# Nanobody mutations at a strand and helix site of a SnoaL-like protein

An exposed β-strand beside a helix poses a mixed chemical problem for a binder. Backbone groups need hydrogen-bond partners, nonpolar surfaces need cover, and acidic and basic side chains lie close together. The target here, a SnoaL-like domain-containing protein from Cyclobacterium, presented such a surface to a nanobody (VHH). All structures and outcomes below came from model predictions, and none from experiment.

Target sequence: METKQQVFLKRLNEAFANSELEFILDAVTDDIQWTIVGDRVISGKEPFAKSLREMASPQPMKLEIRHMVTHGREAVVEGSMISPEGKNYSFCDIYSFNGFKDPKIKAMKSYVFEI

Starting nanobody: QVQLQESGGGLVQAGGSLRLSCAASGSIRSIRRAGWYRQAPGKEREFVAGISHVPWTYYADSVKGRFTISRDNAKNTVYLQMNSLKPEDTAVYYCAVRDTRTTNSLLGEEESYLYWGQGTQVTVSS

A model of the two together, with the target as the first chain:
């Protein structure tokens, strides 16, 4: 049985795969921090939006979610994405939410590599 | 200090290919971001391609599908494979790198890069 938080995280990762930027932007706090390990730290909603636009793909990626773990205000989603060019990426994203009522993502940490 | 040396430029006919190389030396630990920029006579320098540590790549619209950025971390070298060259690709091409992570900067922004090469001329004849 999937929790409400798990359903939301599936939808969010679909939005990333399909470059649905308005959904993603509405899902995060104004002080969002996104750490892409080894690459960059993105702090604040405007830099977050700019990074999303740079990363956006005009064609959807194929998403596979393999593991999802939720506990309290934290969650982990692990899986893969295949780009339109056929590049395969493995990811593990750690989320922190700002609370339980109408939760928004306050922090993300992404471990992403091409495999 | 970090020095960047570009090579592989030259004269080529339209439809041809060139491969640019950019070797980084000096006090560099690892390339975390690299990019190629170009400047045609009378124009402002423009972004061509960038590559991150992951590596994610990002291309200017004018070169997508024709150019490929890559890197060889063991050699501290960045490449730009340029195929299907057009006369409008004629420019001085500059390599740029960063050896630290960034805060809030994009692959396409000049502020994302700490070190710049001297440039190599690419001339595409019709």
């Amino acid at each position: 049985m999937e929790t409400k938080q798990q359903v939301f995280l599936k939808r969010l990762n679909e939005a990333f795969a399909n470059s649905e930027l308005e959904f993603i932007l509405d899902a995060v706090t104004d002080d969002i921090q996104w750490t892409i390990v080894g690459d960059r730290v993105i702090s604040g909603k405007e830099p977050f939006a700019k990074s999303l636009r740079e990363m956006a793909s005009p064609q959807p990626m194929k998403l596979e979610i393999r593991h999802m773990v939720t506990h309290g205000r934290e969650a982990v989603v692990e899986g893969s994405m295949i780009s339109p060019e056929g590049k395969n990426y493995s990811f593990c994203d750690i989320y922190s939410f700002n609370g339980f009522k109408d939760p928004k993502i306050k922090a993300m940490k992404s471990y992403v590599f091409e495999i | 200090q970090v020095q960047l040396q570009e090579s592989g430029g030259g004269l080529v006919q339209a439809g041809g290919s060139l491969r640019l190389s950019c070797a980084a030396s000096g006090s560099i630990r690892s390339i975390r971001r690299a990019g190629w920029y170009r400047q045609a006579p009378g124009k402002e320098r423009e972004f061509v391609a960038g590559i991150s540590h992951v590596p994610w790549t990002y291309y200017a619209d004018s070169v997508k599908g024709r150019f490929t950025i890559s890197r060889d971390n063991a050699k501290n070298t960045v490449y730009l494979q340029m195929n299907s060259l057009k006369p409008e690709d004629t420019a001085v091409y500059y390599c740029a790198v960063r050896d630290t992570r960034t805060t809030n900067s994009l692959l396409g922004e000049e502020e994302s890069y700490l070190y710049w090469g001297q440039g190599t001329q690419v001339t595409v004849s019709s």

Residues were numbered sequentially along each chain, not by an antibody convention. In the starting model, the binder's CDR3 lay along target Val41 and reached the helix bearing Pro47, Lys50 and Glu54. CDR2 touched target Ile36, Met55, Val112 and Glu114, among others, while CDR1 met Gly38 and Asp39. A script chose the mutations, and each variant was built on and compared with the working design, the best one up to that point.

## 1. Arg101→Pro

Arg101→Pro in CDR3 was predicted to be helpful. The arginine had rested against target Val41, whereas the proline lay against Gly38 and Asp39, where a loop enters the strand. Proline restricts backbone rotation, so it may have held CDR3 in a shape suited to pairing with that strand. The mutation entered the working design.

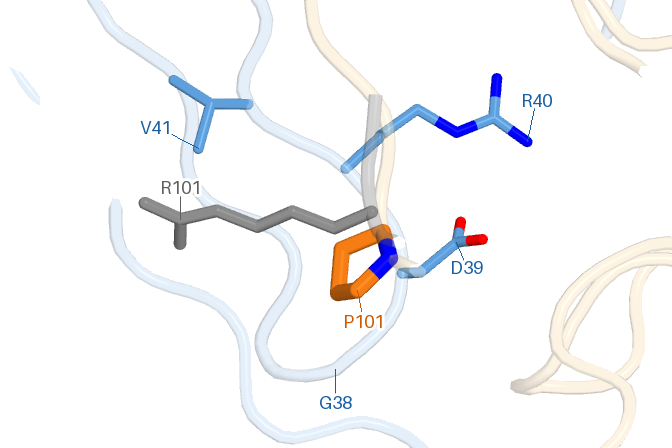
Arg101→Pro is shown near target Gly38, Asp39, Arg40 and Val41, with the old side chain gray, the new one orange and target residues blue. Here and below, any dashes link polar atoms that lie close in one sampled model; the text follows the consensus of the predictions, so the two can differ.

## 2. Trp56→Tyr and Thr102→Arg

With Trp56→Tyr in CDR2 and Thr102→Arg in CDR3, computed binding went down sharply. The tryptophan had contacted target Ile36, Met55, Tyr89 and Val112. Tyrosine kept only Met55 of that largely nonpolar group and turned to hydrogen bonding with Arg40 and Glu54.

Binder Thr102 had formed backbone hydrogen bonds with target Asp39 and Val41, but arginine merely grazed the strand. Lost strand pairing and lost nonpolar cover were both plausible costs, and their shares could not be separated. Neither mutation was kept.

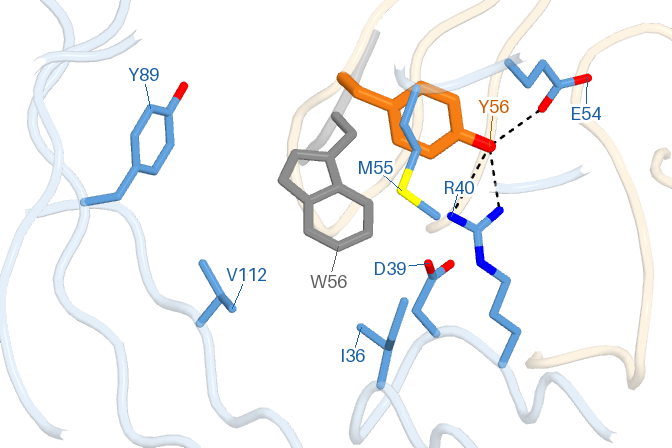
Trp56→Tyr is shown with target Ile36, Asp39, Arg40, Glu54, Met55, Tyr89 and Val112.

## 3. Thr103→Leu

Thr103→Leu in CDR3 left predicted affinity essentially unchanged. Threonine had only brushed target Val41, and leucine settled against it. Although the two aliphatic side chains were chemically well matched, the added contact brought no evident gain, and the working design retained threonine.

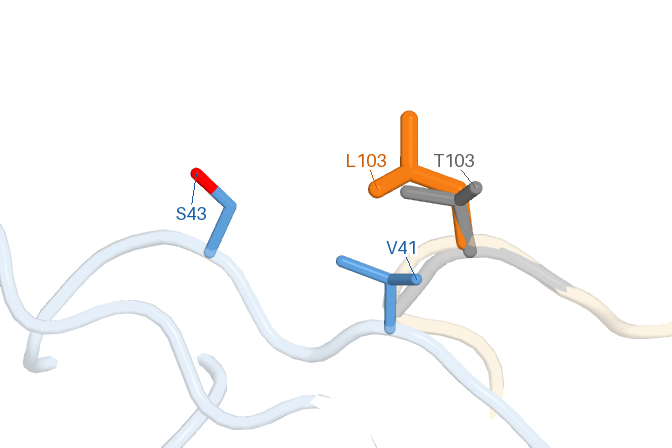
Thr103→Leu is shown with target Val41 and Ser43.

## 4. Ser105→Gly

The modelled interface improved with Ser105→Gly in CDR3. Both residues made only glancing contact with target Arg40, so direct interactions did not explain the gain. Glycine allows backbone angles that other residues disfavor, which may have eased the loop's passage from the target's strand to its helix. Gly105 was carried forward alongside Pro101.

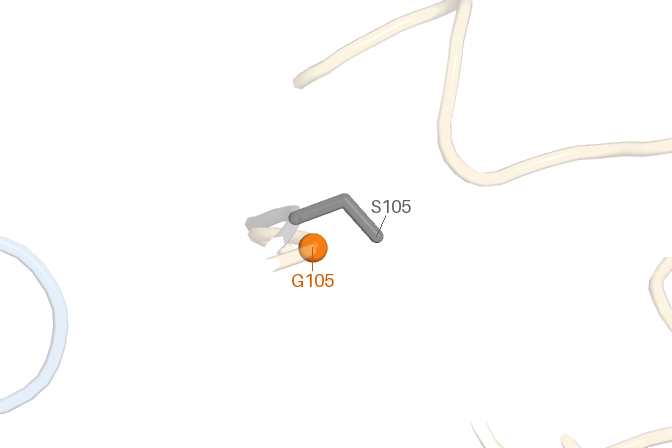
Ser105→Gly is shown with no target residue near enough to be drawn.

## 5. Ser52→Asp

Predicted affinity was lower after Ser52→Asp in CDR2. Serine had sat at the fringe of target Asp39 and Arg40. Aspartate formed a salt bridge with Arg40 but also brought its negative charge close to Asp39. Elsewhere, binder Pro101 lost contact with target Gly38, and binder Leu107 no longer lay against Glu54. Repulsion and these shifts probably outweighed the new ion pair, a hazard wherever opposite charges are neighbors on a target. Serine stayed.

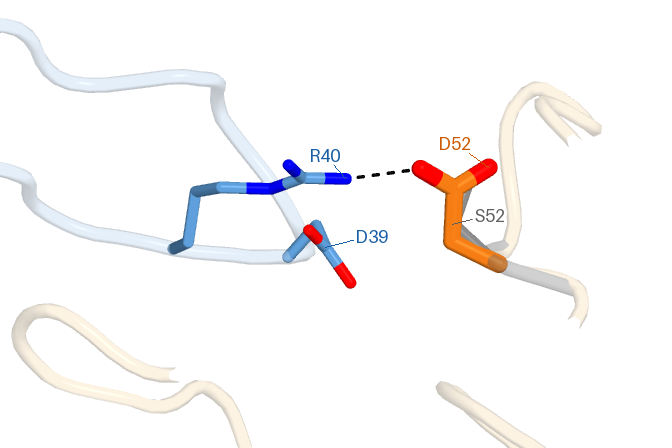
Ser52→Asp is shown with target Asp39 and Arg40.

## 6. Arg32→Leu and Asn104→Tyr

Arg32→Leu in CDR1, combined with Asn104→Tyr in CDR3, was predicted to be very harmful. The variant could not be placed reliably on the target, so its contacts were unknown. Previously, binder Arg32 had hydrogen bonded to the backbone of target Gly38. Binder Asn104 had paired its backbone with Val41, bonded to the Ser43 backbone and touched Pro47. A bulky ring might have fitted poorly where a small amide served, but neither mutation could be blamed individually. Both were discarded.

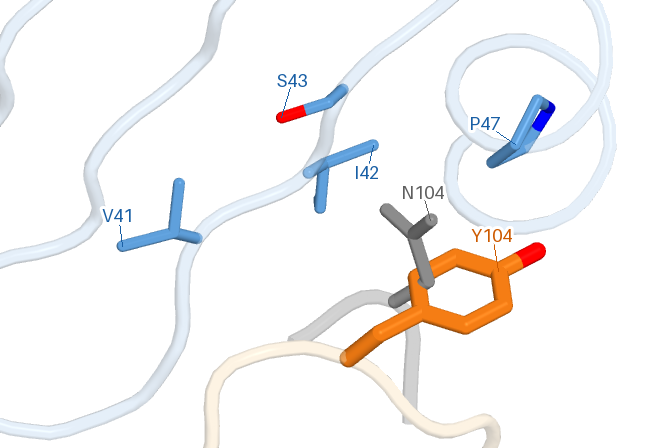
Asn104→Tyr is shown with target Val41, Ile42, Ser43 and Pro47.

## 7. Trp56→Phe

Trp56→Phe in CDR2 was predicted to be harmless, though no improvement. Phenylalanine preserved the contacts with target Ile36 and Met55 while giving up Tyr89 and Val112, and binder Pro55 lost its backbone hydrogen bond to Tyr89. A smaller nonpolar ring thus appeared sufficient. The tyrosine of variant 2 may have behaved differently because of its hydroxyl or the accompanying mutation. Tryptophan remained in the working design.

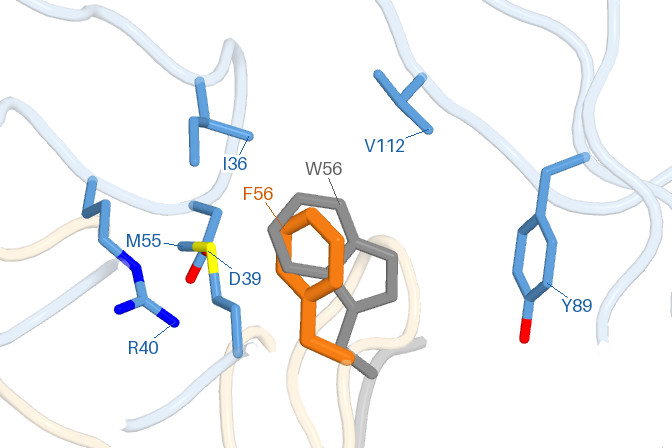
Trp56→Phe is shown with target Ile36, Asp39, Arg40, Met55, Tyr89 and Val112.

## 8. Pro101→Gly

The modelled interface deteriorated severely with Pro101→Gly in CDR3. Glycine scarcely reached target Gly38 and Asp39, against which proline had rested. Binder Thr102 still touched Asp39 but lost its backbone hydrogen bonds to Asp39 and Val41, and binder Thr103 bonded to the Asp39 backbone instead. In CDR2, Val54 lost contact with target Tyr89.

The strand pairing had apparently slipped out of register. Together with variant 1, this suggested that rigidity at position 101 helped align the following residues. Proline was retained.

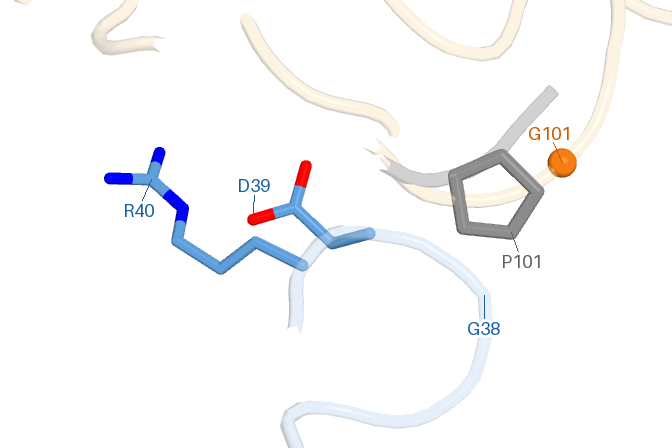
Pro101→Gly is shown with target Gly38, Asp39 and Arg40.

## 9. Gly105→Phe

Gly105→Phe in CDR3 gave a much lower predicted affinity. Like glycine, phenylalanine hardly met target Arg40, so the ring found no useful surface, and binder Arg32 lost its hydrogen bond to the Gly38 backbone. These small contact changes did not account for so large a drop, which may instead have reflected strain in the loop. The variant was set aside.

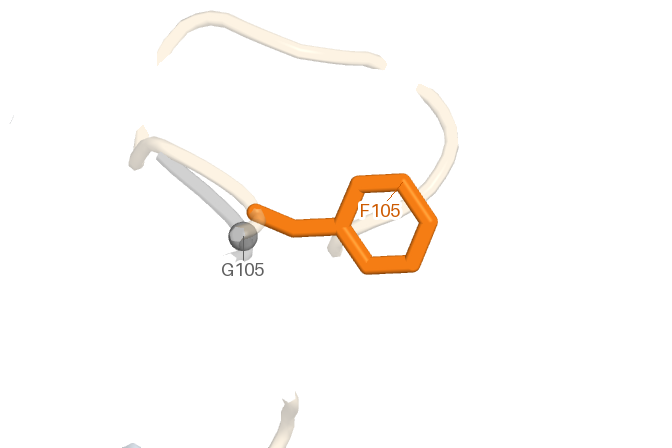
Gly105→Phe is shown without target residues, none being within drawing distance.

## 10. Thr103→Phe and Asn104→Ile

Computed binding fell steeply when CDR3 received both Thr103→Phe and Asn104→Ile, and the model gave no trustworthy arrangement of the complex. Threonine had been marginal to target Val41, whereas asparagine had engaged Val41, Ser43 and Pro47. Isoleucine has no side-chain group that could bond to the Ser43 backbone. As in variant 6, suspicion fell on the loss of Asn104, but that position was never changed alone, and Phe103 could also have contributed. The working design was unaltered.

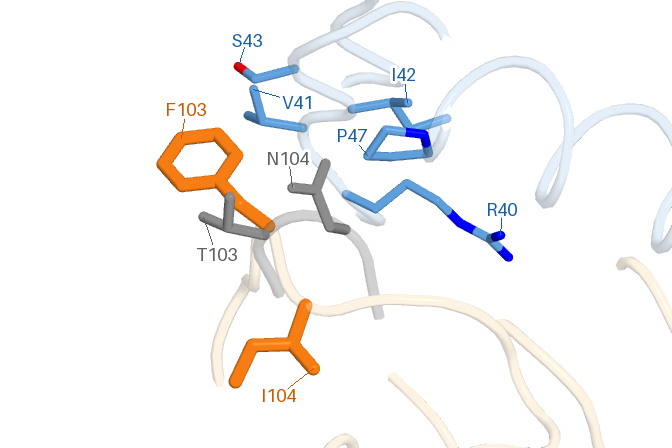
Asn104→Ile and Thr103→Phe are shown laid onto the earlier design's pose, with target Arg40, Val41, Ile42, Ser43 and Pro47.

## 11. Gly105→Asp

Gly105→Asp in CDR3 was predicted to be harmful. Aspartate remained at the margin of target Arg40 and formed no salt bridge, while binder Val54 lost a backbone hydrogen bond with target Glu114. Serine, phenylalanine and aspartate had now all fared worse than glycine with similarly faint contacts, which pointed to a conformational preference at this position. Glycine was kept.

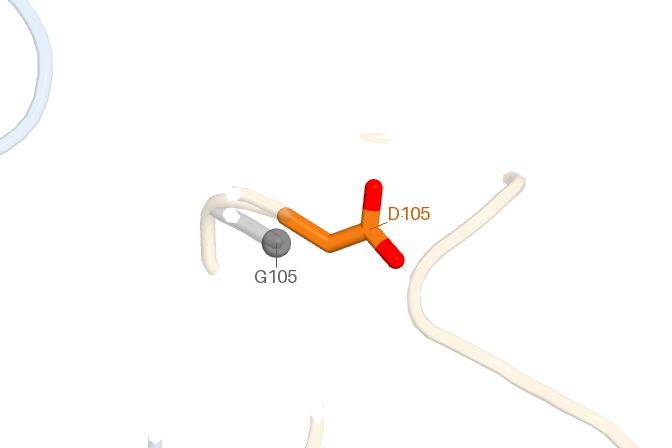
Gly105→Asp is shown with no target residue close enough to appear.

## 12. Leu106→Gly

After Leu106→Gly in CDR3, computed binding went down. Leucine had covered target Lys50, Ser51 and Glu54 on the helix, while glycine only skimmed Arg40 and Glu54. Binder Gly108 also lost its backbone hydrogen bond to Glu54, and a new salt bridge between binder Glu109 and target Lys50 did not compensate. Lysine and glutamate have nonpolar stems beneath their charged tips, and leucine probably benefited from lying across them. It stayed in place.

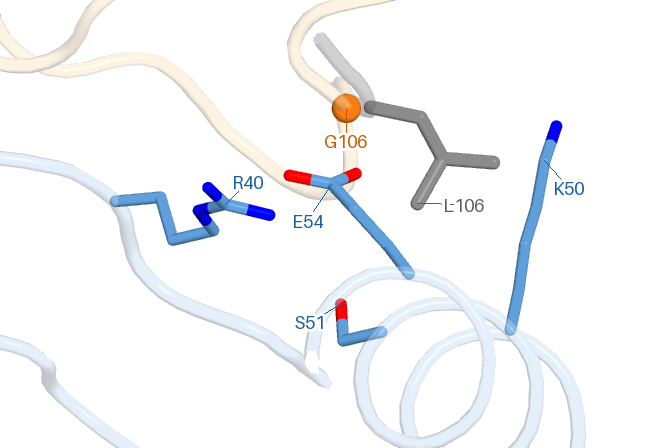
Leu106→Gly is shown with target Arg40, Lys50, Ser51 and Glu54.

## 13. Pro55→Ser and Tyr58→Leu

Predicted affinity was higher with Pro55→Ser and Tyr58→Leu, both in CDR2. Proline had made a backbone hydrogen bond to target Tyr89. Serine kept it, added one to Lys87, and both touched and hydrogen bonded to Glu114. Leucine lay against target Glu54, as tyrosine had.

In exchange, binder Val54 lost its Tyr89 contact and its backbone bond with Glu114, and binder Trp56 left Ile36. Serine's hydroxyl and backbone NH, both absent in proline, plausibly suited this polar patch, but the gain could be assigned only to the pair. Both mutations joined the working design.

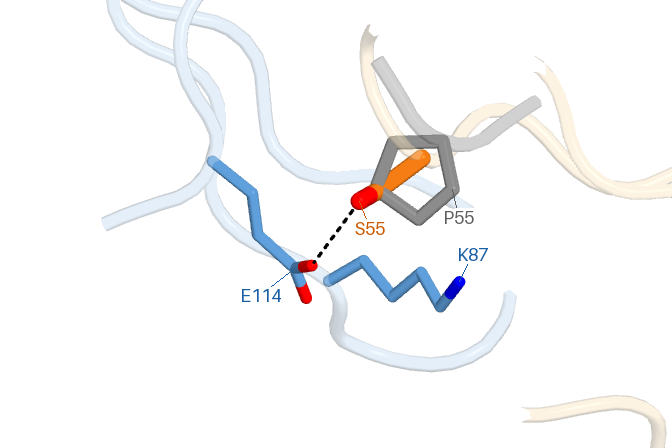
Pro55→Ser is shown with target Lys87 and Glu114.

## 14. Arg32→Ser

Arg32→Ser in CDR1 made no appreciable difference to computed binding. Serine hydrogen bonded to the backbone of target Gly38 just as arginine had, suggesting that neither length nor positive charge was needed. This did not settle the role of leucine in variant 6, since its side chain cannot form such a bond. Arginine was retained.

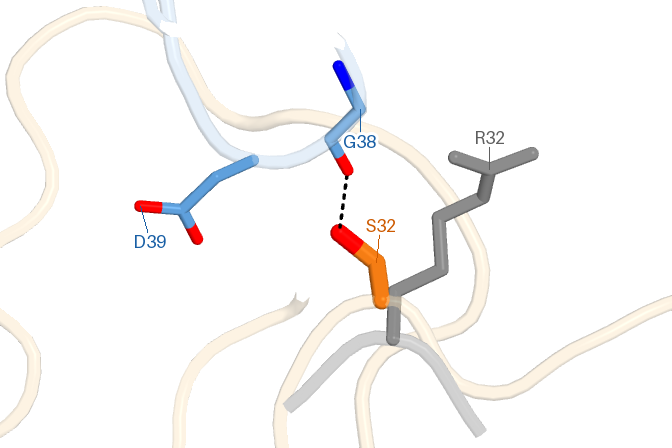
Arg32→Ser is shown with target Gly38 and Asp39.

## 15. Thr102→Gly

With Thr102→Gly in CDR3, the modelled interface deteriorated greatly. Threonine had paired its backbone with target Asp39 and Val41 and leaned on Arg40, whereas glycine kept only the Asp39 bond. Binder Pro101 lost contact with target Gly38, although binder Gly105 gained a backbone hydrogen bond to Arg40. Threonine's β-branched side chain favors an extended backbone, which may explain why neither glycine here nor arginine in variant 2 preserved the full pairing. The mutation was not adopted.

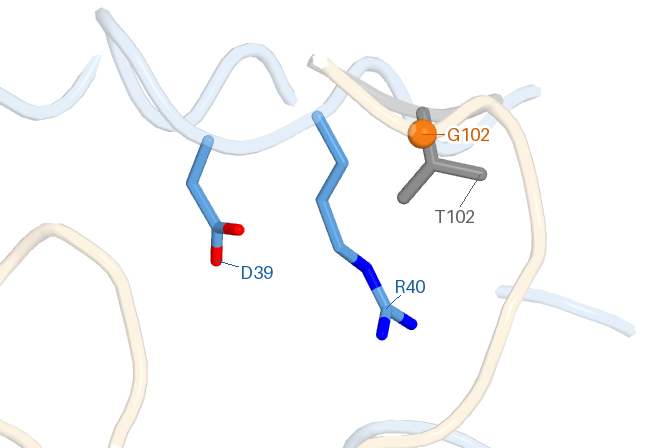
Thr102→Gly is shown with target Asp39 and Arg40.

## The resulting design and the target's preferences

The best design was variant 13, carrying Pro55→Ser, Tyr58→Leu, Arg101→Pro and Ser105→Gly. Its predicted affinity was far higher than that of the starting nanobody, and its interface was modelled with confidence.

Final nanobody: QVQLQESGGGLVQAGGSLRLSCAASGSIRSIRRAGWYRQAPGKEREFVAGISHVSWTLYADSVKGRFTISRDNAKNTVYLQMNSLKPEDTAVYYCAVRDTPTTNGLLGEEESYLYWGQGTQVTVSS

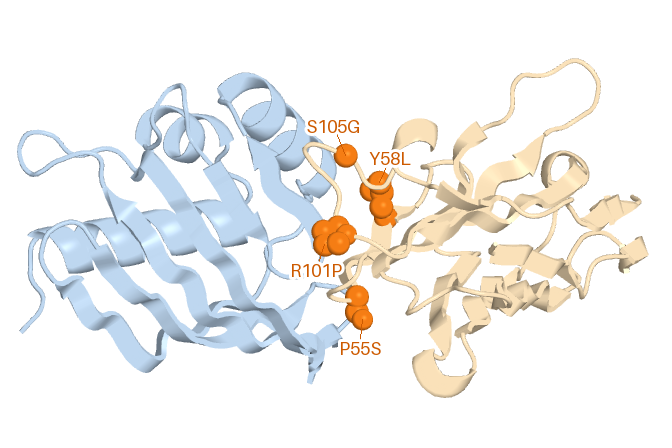
The final complex is shown with the target pale blue, the binder pale orange and the side chains that differ from the start as orange spheres.

Above all, the predictions favored a CDR3 shaped to pair its backbone with the target strand at Asp39 and Val41. On the binder, this meant rigid proline at 101, β-branched threonine at 102 and glycine at 105. A small amide at 104, able to bond to target Ser43, also appeared valuable, though that evidence came only from double mutations. At the target helix, the models favored leucine at binder position 106 and retained backbone hydrogen bonds from binder residues 107 and 108 to Glu54.

In CDR2, they favored a nonpolar aromatic residue at 56 against target Met55, and serine at 55 near Lys87, Tyr89 and Glu114, together with leucine at 58. Binder position 32 accepted either arginine or serine as a partner for the Gly38 backbone, and 103 accepted threonine or leucine.

The changes to avoid, by these predictions, were glycine at binder positions 101, 102 or 106, a side chain at 105, and an acid at 52 beside target Asp39. New salt bridges did not make up for disturbed packing or lost backbone hydrogen bonds.